An arginine on a beta strand, flanked by small and hydrophobic residues, marks this site on a cystatin domain-containing protein from Tetracentron sinense. The binder is an antibody Fv. Every structure and binding effect described here is computed, and none is measured.

Target sequence: MAIVEVNVGNWRATLTGVWEPIIDVKNPHVLEIGEFAVTEHNKEAKTHLKFKSVVRGATQIVAAGVNYLLVVAAMDGGVTKYYEAGVYESCMGYKKLTSFNNILG

Starting design: VH: EVQLVESGGGLVQPGGSLRLSCAASGFDVGEYSMNWVRQAPGKGLEWVSYIRRFGSKAYYADSVKGRFTISRDNAKNSLYLQMNSLRAEDTAVYYCARPFFIFKAQLNENYQDYWGQGTLVTVSS VL: DIVMTQSPLSLPVTPGEPASISCRSSQSYLDDDDDIIVDWYLQKPGQSPQLLIYLTSYRASGVPDRFSGSGSGTDFTLKISRVEAEDVGVYYCMQFNGLVTFGQGTRLEIK

Predicted starting complex, target first:
């Protein structure tokens, strides 16, 4: 897995373990990760949040993949709420929701 | 203890150039996204530029794009702002800062942003 | 482009009274409905800015609980339940979604 849209060279080796801001939160892959987080949370918590957007994010490169930490906006009963979501994505494309918490709380 | 100290400000004529420095201590400047923010006398804060950690990728406000260049020197643990083609509206106190964006998980317990004391740039005939 | 608009720009307050500062984002018509999240900074007289509130509602380290933040979408509010003399300064909201944008500032003064 590579962060093709950012920089080349020793990117992975240099950035391992450090969180870096996501510059374009409207990037289609970032939105895919955000939507995955909401969908997986809904399954686990038996909720019906509707993913709306990603408002902030950061990535952390690790040995076998990338950790995402996103602040997502989602609709809960017609009201927009904010959630902090963690997602691990492996180099092979496997994704796992690692955390999901309401910002308010 | 983290500290940021700006220097290199002064009086310069329109069209001139100036290089600002920001000496960092207490952390490795190459491991963090670093920012320049300016404040014209009696005015509010205006973000100028930042440089991503680990490398040279940089971003600029439209008002300075093409005229200013942010850089860093890891060996000197320092951040720089090269300012060319200066205009009267560039007159401001310039701050360097480590970083603005925050995530609750990253902060764990004791987040603190860090700003320098600023260096004044005056662009005047 | 996101524009952050604060209201009021000047806020004289009697000590011990509450204060409220509004921050709203707006953007080009073609990019409507971009939700943001804000951080609040305080610049006391003669000092560099300091973080006060992050992620809309969380207090930074050492910030008294009389400060609170709220809001969602494009509208956000900073409240001080009882203003003290040490709260004097200029308050800025800030958003980051790849580029950093500050509001124009609200100058809080004691009457």
């Amino acid at each position: 897995m590579a962060i093709v849209e950012v920089n080349v060279g020793n990117w992975r080796a240099t950035l391992t373990g450090v969180w870096e801001p996501i510059i374009d939160v409207k990037n289609p892959h970032v939105l895919e990760i955000g939507e995955f987080a909401v969908t997986e949370h809904n399954k686990e918590a038996k909720t019906h949040l509707k993913f709306k957007s990603v408002v902030r994010g950061a990535t952390q490169i690790v040995a076998a993949g990338v950790n995402y930490l996103l602040v997502v906006a989602a609709m809960d009963g017609g009201v927009t709420k904010y959630y902090e979501a963690g997602v691990y994505e492996s180099c092979m494309g496997y994704k796992k929701l690692t955390s999901f918490n309401n910002i308010l709380g | 203890e983290v500290q940021l100290v700006e220097s290199g400000g002064g009086l310069v004529q329109p069209g001139g150039s100036l290089r600002l420095s920001c000496a960092a201590s207490g952390f490795d400047v190459g491991e963090y996204s670093m920012n320049w923010v300016r404040q014209a006398p009696g005015k509010g804060l205006e973000w100028v530029s930042y440089i991503r950690r680990f490398g040279s990728k940089a971003y600029y406000a439209d008002s300075v794009k093409g005229r200013f260049t942010i850089s860093r020197d890891n060996a000197k643990n320092s951040l720089y702002l090269q300012m060319n083609s200066l205009r009267a509206e560039d007159t401001a106190v310039y701050y360097c800062a480590r970083p603005f964006f925050i995530f609750k998980a990253q902060l764990n317990e004791n987040y603190q942003d860090y700003w320098g004391q600023g260096t004044l740039v005056t662009v005047s005939s | 482009d996101i524009v952050m608009t604060q209201s009021p720009l000047s806020l004289p307050v009697t000590p011990g009274e509450p204060a409220s500062i509004s921050c709203r984002s707006s953007q080009s018509y073609l990019d409507d409905d971009d939700d943001i999240i804000v951080d609040w900074y305080l610049q006391k007289p003669g000092q560099s800015p300091q973080l006060l509130i992050y992620l809309t509602s969380y207090r930074a380290s050492g910030v008294p609980d009389r400060f609170s933040g709220s809001g969602s979408g494009t509208d956000f509010t900073l409240k001080i339940s009882r203003v003290e003399a040490e709260d004097v300064g200029v308050y800025y909201c800030m958003q980051f979604n790849g580029l950093v944008t500050f509001g124009q500032g609200t100058r809080l003064e004691i009457k």

Binder residues carry HC for heavy chain or LC for light chain, and unlabelled residues belong to the target. Numbering runs sequentially along each chain, not by an antibody scheme. Each variant is made from, and compared with, the working design, meaning the best so far.

## Variant 1

What happens on changing HC arginine 52 to histidine, HC phenylalanine 103 to tyrosine and LC aspartate 39 to glutamate?

Result: Predicted binding is much weaker, and the complex cannot be modelled reliably. Originally, HC Arg52 pairs with Glu20, LC Asp39 pairs with Arg56, and HC Phe103 in CDR-H3 covers Arg56, Gly57, Ala58, Leu69 and Val71. An added hydroxyl may suit that largely nonpolar patch poorly, though any of the swaps could be responsible.

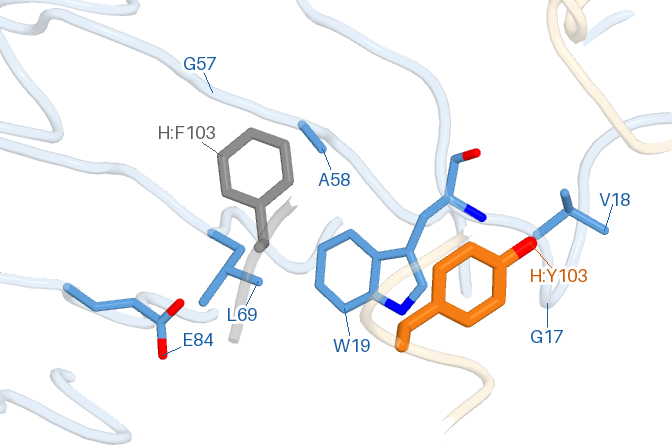
HC phenylalanine 103 to tyrosine is overlaid on the earlier pose, old side chain gray and new orange, with target residues including Gly57, Ala58 and Leu69 in blue. Each close-up shows one of several predicted models, with close polar atoms joined by dashes; the text counts only contacts that most of the models share.

## Variant 2

How about HC arginine 53 to phenylalanine, HC phenylalanine 54 to valine and LC tyrosine 58 to phenylalanine?

Result: Predicted binding is weaker. In CDR-H2, HC Phe53 still reaches Val18 and Glu20, but lacks arginine's salt bridge to Glu20 and hydrogen bonds to the Val18 and Trp19 backbone. The smaller HC Val54 loses Val18 and only grazes Leu15. These losses probably outweigh LC Phe58's added contact with Leu104.

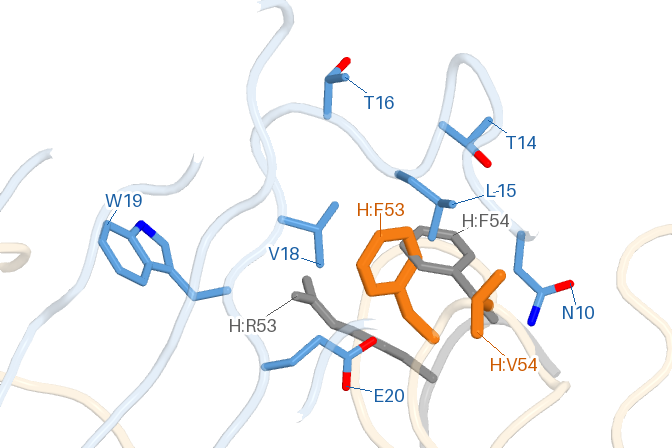
HC arginine 53 to phenylalanine and HC phenylalanine 54 to valine appear beside Leu15, Val18, Trp19 and Glu20.

## Variant 3

What follows from HC tyrosine 50 to arginine with LC tyrosine 58 to isoleucine?

Result: Binding is predicted to be far weaker, with no dependable placement of the binder. HC Tyr50 normally rests on Ile23, and LC Tyr58 on Ile103. Broad rings plausibly cover these isoleucines better than a charged or shorter side chain can.

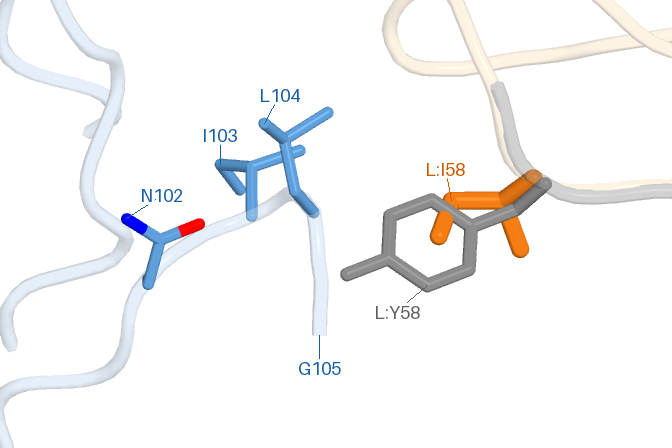
LC tyrosine 58 to isoleucine is superimposed on the earlier pose near Ile103 and Leu104.

## Variant 4

How does the design fare with HC phenylalanine 54 to isoleucine, LC aspartate 35 to tyrosine and LC tyrosine 58 to aspartate?

Result: Predicted binding weakens. In CDR-L1, LC Tyr35 spreads onto Ser53, Thr80 and Tyr82 but gives up the salt bridge to Lys52. LC Asp58 loses Ile103, and HC Ile54 trades Val18 for Glu20. The added packing apparently does not repay the losses.

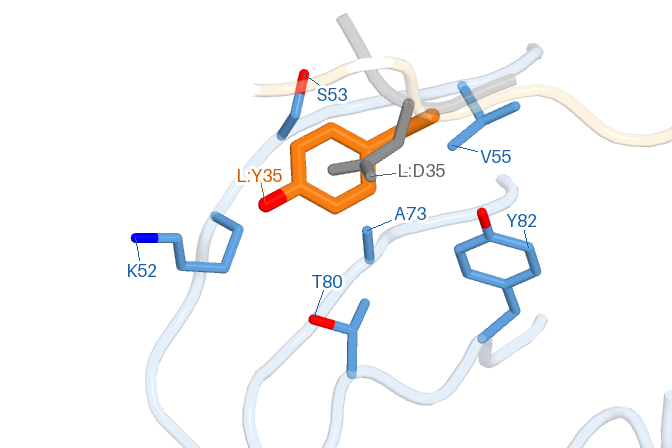
LC aspartate 35 to tyrosine is shown with Lys52, Ser53, Thr80 and Tyr82.

## Variant 5

What of HC arginine 52 to glutamine, HC arginine 53 to lysine and LC glycine 98 to alanine?

Result: Predicted binding falls sharply, and the new contacts are uncertain. Both arginines form salt bridges with Glu20, while LC Gly98 skims Ile23. Lysine keeps the charge but lacks arginine's array of hydrogen-bond donors, which may matter beside the Val18 and Trp19 backbone.

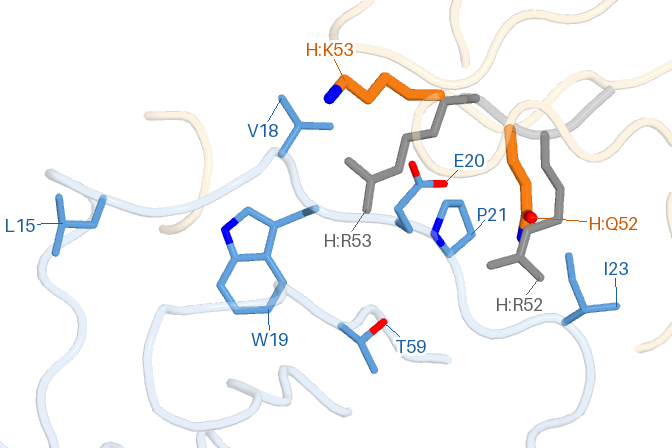
HC arginine 52 to glutamine and HC arginine 53 to lysine are drawn with Val18, Trp19 and Glu20.

## Variant 6

What is the effect of HC serine 33 to isoleucine plus LC leucine 55 to proline?

Result: The pair gives much weaker predicted binding and no trustworthy structure. HC Ser33 only brushes Pro21, and LC Leu55 lightly meets Arg56, Val71, Glu84 and Ile103, so lost contacts explain little. Proline might distort CDR-L2, or isoleucine might crowd its neighbours.

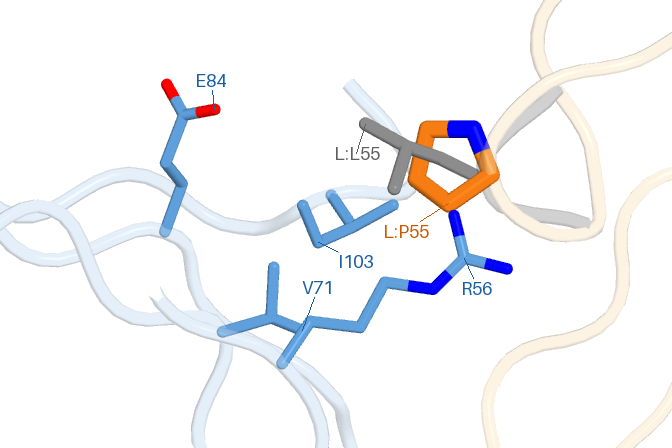
LC leucine 55 to proline is laid over the earlier pose among Arg56, Val71, Glu84 and Ile103.

## Variant 7

Where do LC aspartate 31 to asparagine, LC isoleucine 36 to valine and LC serine 57 to lysine lead?

Result: Predicted binding is far weaker, leaving the pose unresolved. Beforehand, LC Asp31 has no stable contact, LC Ile36 bonds to Tyr82 through its backbone, and LC Ser57 grazes Ile103 and Leu104. A long, charged lysine may fit badly beside that hydrophobic pair, but the cause is unclear.

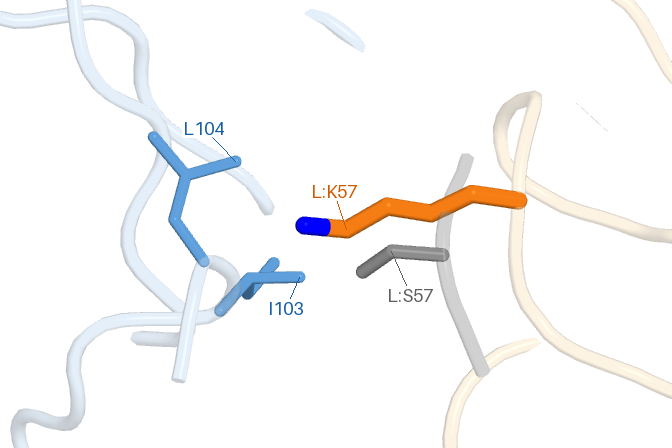
LC serine 57 to lysine is seen next to Ile103 and Leu104.

## Variant 8

What comes of HC phenylalanine 101 to glutamine, HC isoleucine 102 to valine and LC aspartate 34 to asparagine?

Result: Much weaker binding is predicted, without a reliable arrangement. The swaps remove the HC Phe101 ring from Pro21, trim HC Ile102 near Arg56, and neutralise LC Asp34, the partner of Lys26. Losing packing and a charge pair together may explain the drop.

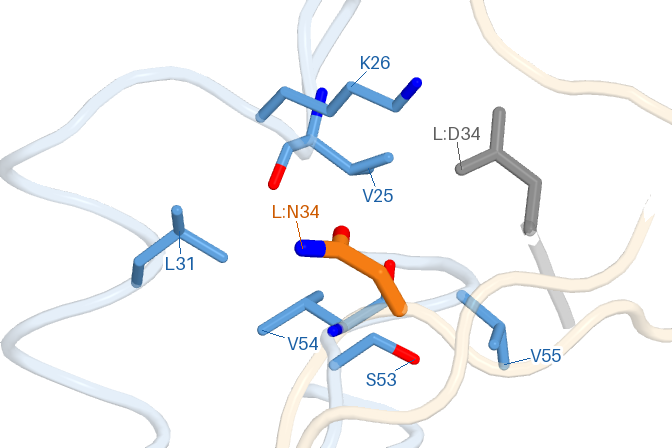
LC aspartate 34 to asparagine is placed on the earlier pose near Lys26 and Val55.

## Variant 9

How do LC aspartate 31 to tryptophan and LC aspartate 35 to tryptophan affect the design?

Result: Predicted binding weakens greatly, and no convincing complex emerges. Of the two aspartates, only LC Asp35 steadily engages the target, at Lys52 and Ala73. As in variant 4, an aromatic ring cannot supply its salt bridge, and two bulky residues may also reshape CDR-L1.

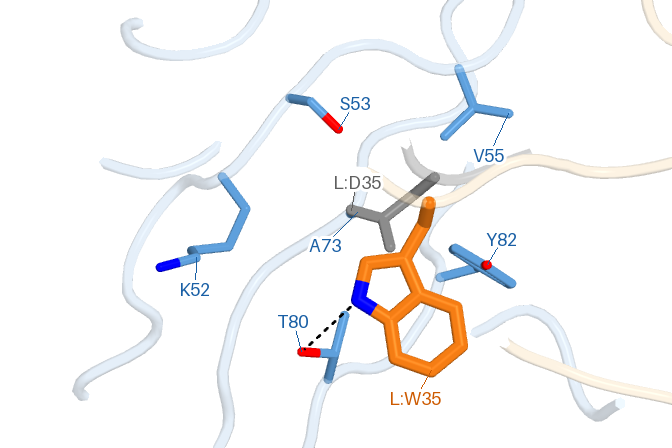
LC aspartate 35 to tryptophan appears with Lys52, Ala73 and Tyr82.

## Variant 10

What if the swaps are HC arginine 53 to phenylalanine, HC lysine 104 to histidine and LC aspartate 39 to tryptophan?

Result: Predicted binding is much weaker, with the binder's position in doubt. The charges that pair with Glu20 and Arg56 disappear, and HC Lys104, whose backbone bonds to Glu84, is replaced. HC Phe53 accompanies a smaller loss in variant 2, suggesting that the other swaps add harm.

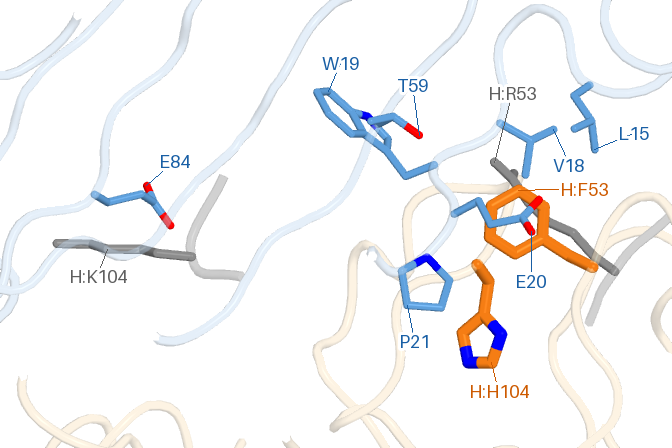
HC arginine 53 to phenylalanine and HC lysine 104 to histidine are overlaid on the earlier pose with Trp19, Glu20 and Glu84.

## Variant 11

How about HC isoleucine 102 to glutamine, LC isoleucine 36 to methionine and LC leucine 55 to tyrosine?

Result: Predicted binding is about unchanged, so the starting design remains the working design. LC Tyr55 turns glancing contacts into packing against Val71, Glu84 and Ile103, and hydrogen-bonds to Glu84. However, HC Gln102 and LC Met36 make no lasting contact, and the salt bridges to Lys26 and Lys52 vanish. Gains and losses seem to cancel.

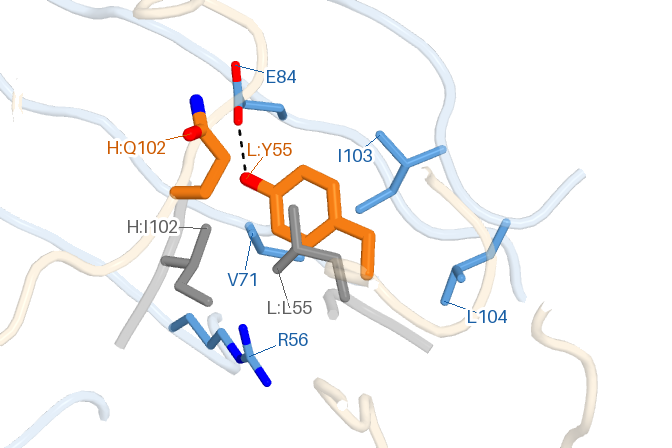
LC leucine 55 to tyrosine and HC isoleucine 102 to glutamine are shown around Arg56, Val71, Glu84 and Ile103.

## Variant 12

What does HC isoleucine 102 to tyrosine do alongside HC lysine 104 to alanine?

Result: Predicted binding drops steeply, and the geometry cannot be trusted. HC Ile102 only skims Arg56, and alanine could in principle keep the backbone bond from HC Lys104 to Glu84. Both flank HC Phe103, so an altered CDR-H3 shape is a possible cause.

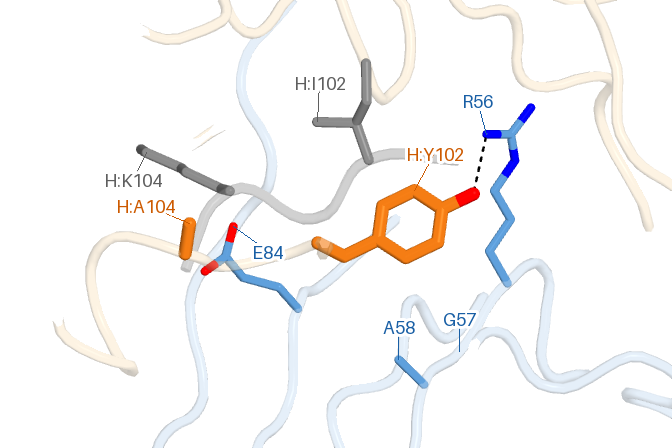
HC isoleucine 102 to tyrosine and HC lysine 104 to alanine are drawn near Arg56, Gly57, Ala58 and Glu84.

## Variant 13

What follows from LC aspartate 35 to asparagine, LC aspartate 39 to threonine and LC leucine 55 to phenylalanine?

Result: This variant has far weaker predicted binding and no settled pose. It removes the acids facing Lys52 and Arg56, a plausible cost against two basic residues. LC Phe55 also adds bulk near Glu84 without the hydroxyl that tyrosine offers in variant 11.

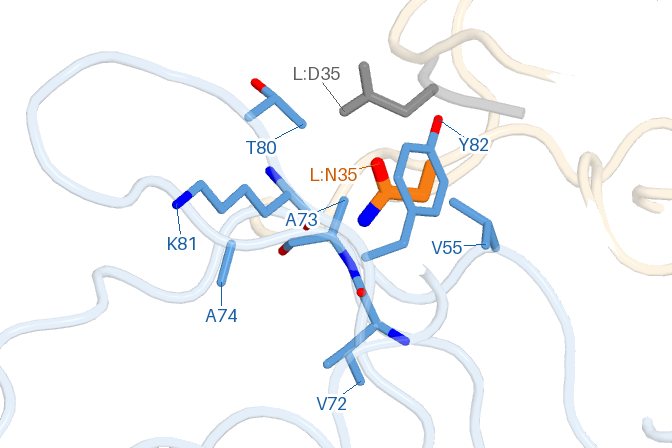
LC aspartate 35 to asparagine is superimposed on the earlier pose beside Val55, Ala73 and Tyr82.

## Variant 14

What happens with HC arginine 52 to leucine, HC alanine 105 to tyrosine and LC glutamine 95 to tryptophan?

Result: Predicted binding is stronger, and all three swaps enter the working design. HC Tyr105 keeps the backbone bond to Glu84 and exchanges alanine's Leu69 contact for packing against Glu84, Asn101 and Ile103. HC Leu52 gives up its salt bridge but lies against Glu20 and Pro21. LC Trp95 has no consistent contact, where glutamine grazes Arg56.

Nearby, HC Ile102 gains a backbone bond to Arg56, while HC Gln106 gains one to Glu84 and meets Leu69. A better seated CDR-H3 may explain the gain, though no single swap can be credited.

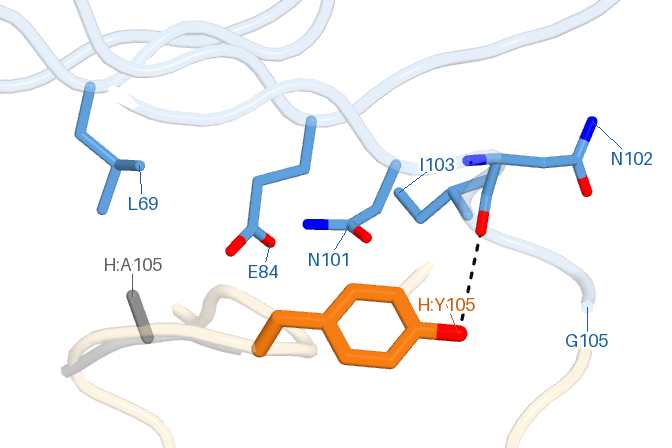
HC alanine 105 to tyrosine appears among Leu69, Glu84, Asn101 and Ile103.

## Variant 15

How does the working design respond to HC phenylalanine 101 to glycine and LC phenylalanine 96 to histidine?

Result: Predicted binding becomes much weaker, with no credible model of the complex. Both original rings press against Pro21. Glycine removes one entirely and may loosen CDR-H3, which would fit the loss in variant 8, where HC Phe101 is also replaced.

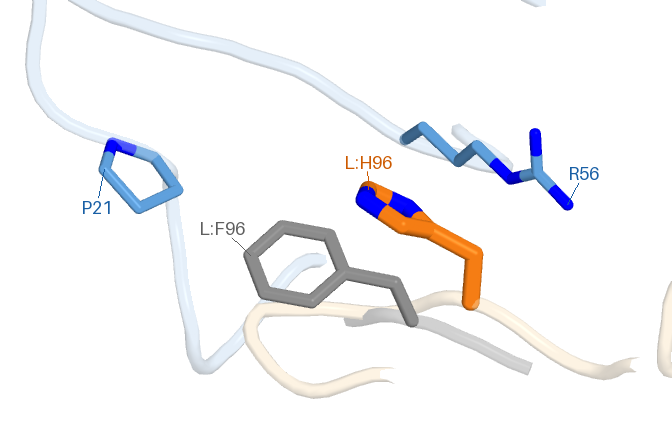
LC phenylalanine 96 to histidine is shown with Pro21 and Arg56.

## Variant 16

What comes of LC serine 57 to alanine with LC phenylalanine 96 to aspartate?

Result: Binding is predicted to be stronger, and both swaps are kept. LC Ala57 brushes Leu104 just as serine does. In CDR-L3, LC Asp96 trades packing on Pro21 for a backbone hydrogen bond to Arg56, whose positive charge may also favor a nearby acid.

Elsewhere, HC Lys57 pairs with Glu20, LC Asp35 bonds to Ser53 and LC Ile37 reaches Leu104. Arg56 loses LC Ile37 and its salt bridge with LC Asp39, and HC Phe54 leaves Leu15. The benefit may come from this wider rearrangement.

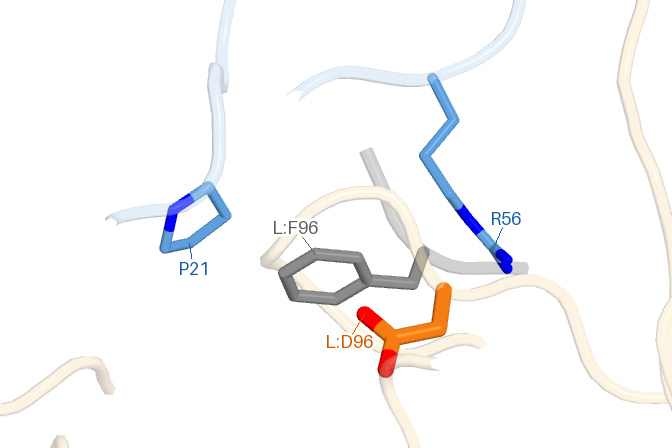
LC phenylalanine 96 to aspartate is drawn beside Pro21 and Arg56.

## What does this target want from a binder?

Variant 16 is the best overall, with far stronger predicted binding than the start. It carries HC Leu52, HC Tyr105, LC Ala57, LC Trp95 and LC Asp96.

Final design: VH: EVQLVESGGGLVQPGGSLRLSCAASGFDVGEYSMNWVRQAPGKGLEWVSYILRFGSKAYYADSVKGRFTISRDNAKNSLYLQMNSLRAEDTAVYYCARPFFIFKYQLNENYQDYWGQGTLVTVSS VL: DIVMTQSPLSLPVTPGEPASISCRSSQSYLDDDDDIIVDWYLQKPGQSPQLLIYLTAYRASGVPDRFSGSGSGTDFTLKISRVEAEDVGVYYCMWDNGLVTFGQGTRLEIK

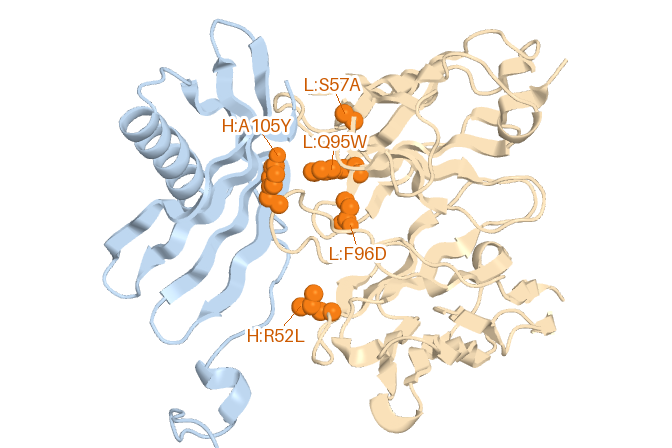
The whole final complex has the target in pale blue and the binder in pale orange, with side chains that differ from the start as orange spheres.

The predictions favor an aromatic CDR-H3 across the target's strands: HC Phe101 on Pro21, HC Phe103 over Arg56, Gly57, Ala58, Leu69 and Val71, and HC Tyr105 against Asn101 and Ile103. Backbone hydrogen bonds tie this loop to Arg56 and Glu84. In the final model, LC Trp95 and LC Asp96 also engage Arg56.

Around that core, they favor acids at LC 34 and LC 35 for Lys26 and Lys52, a hydrophobic LC Ile37 against Val55 and Tyr82, and rings at HC 54 and LC 58 for Val18 and Ile103. Glu20 keeps a positive partner, though it need not sit at HC 52.

They disfavor combinations that remove the CDR-H3 phenylalanines, neutralise the acids facing the lysines, or put proline at LC 55. Since every variant combines swaps, these preferences for individual positions remain inferences.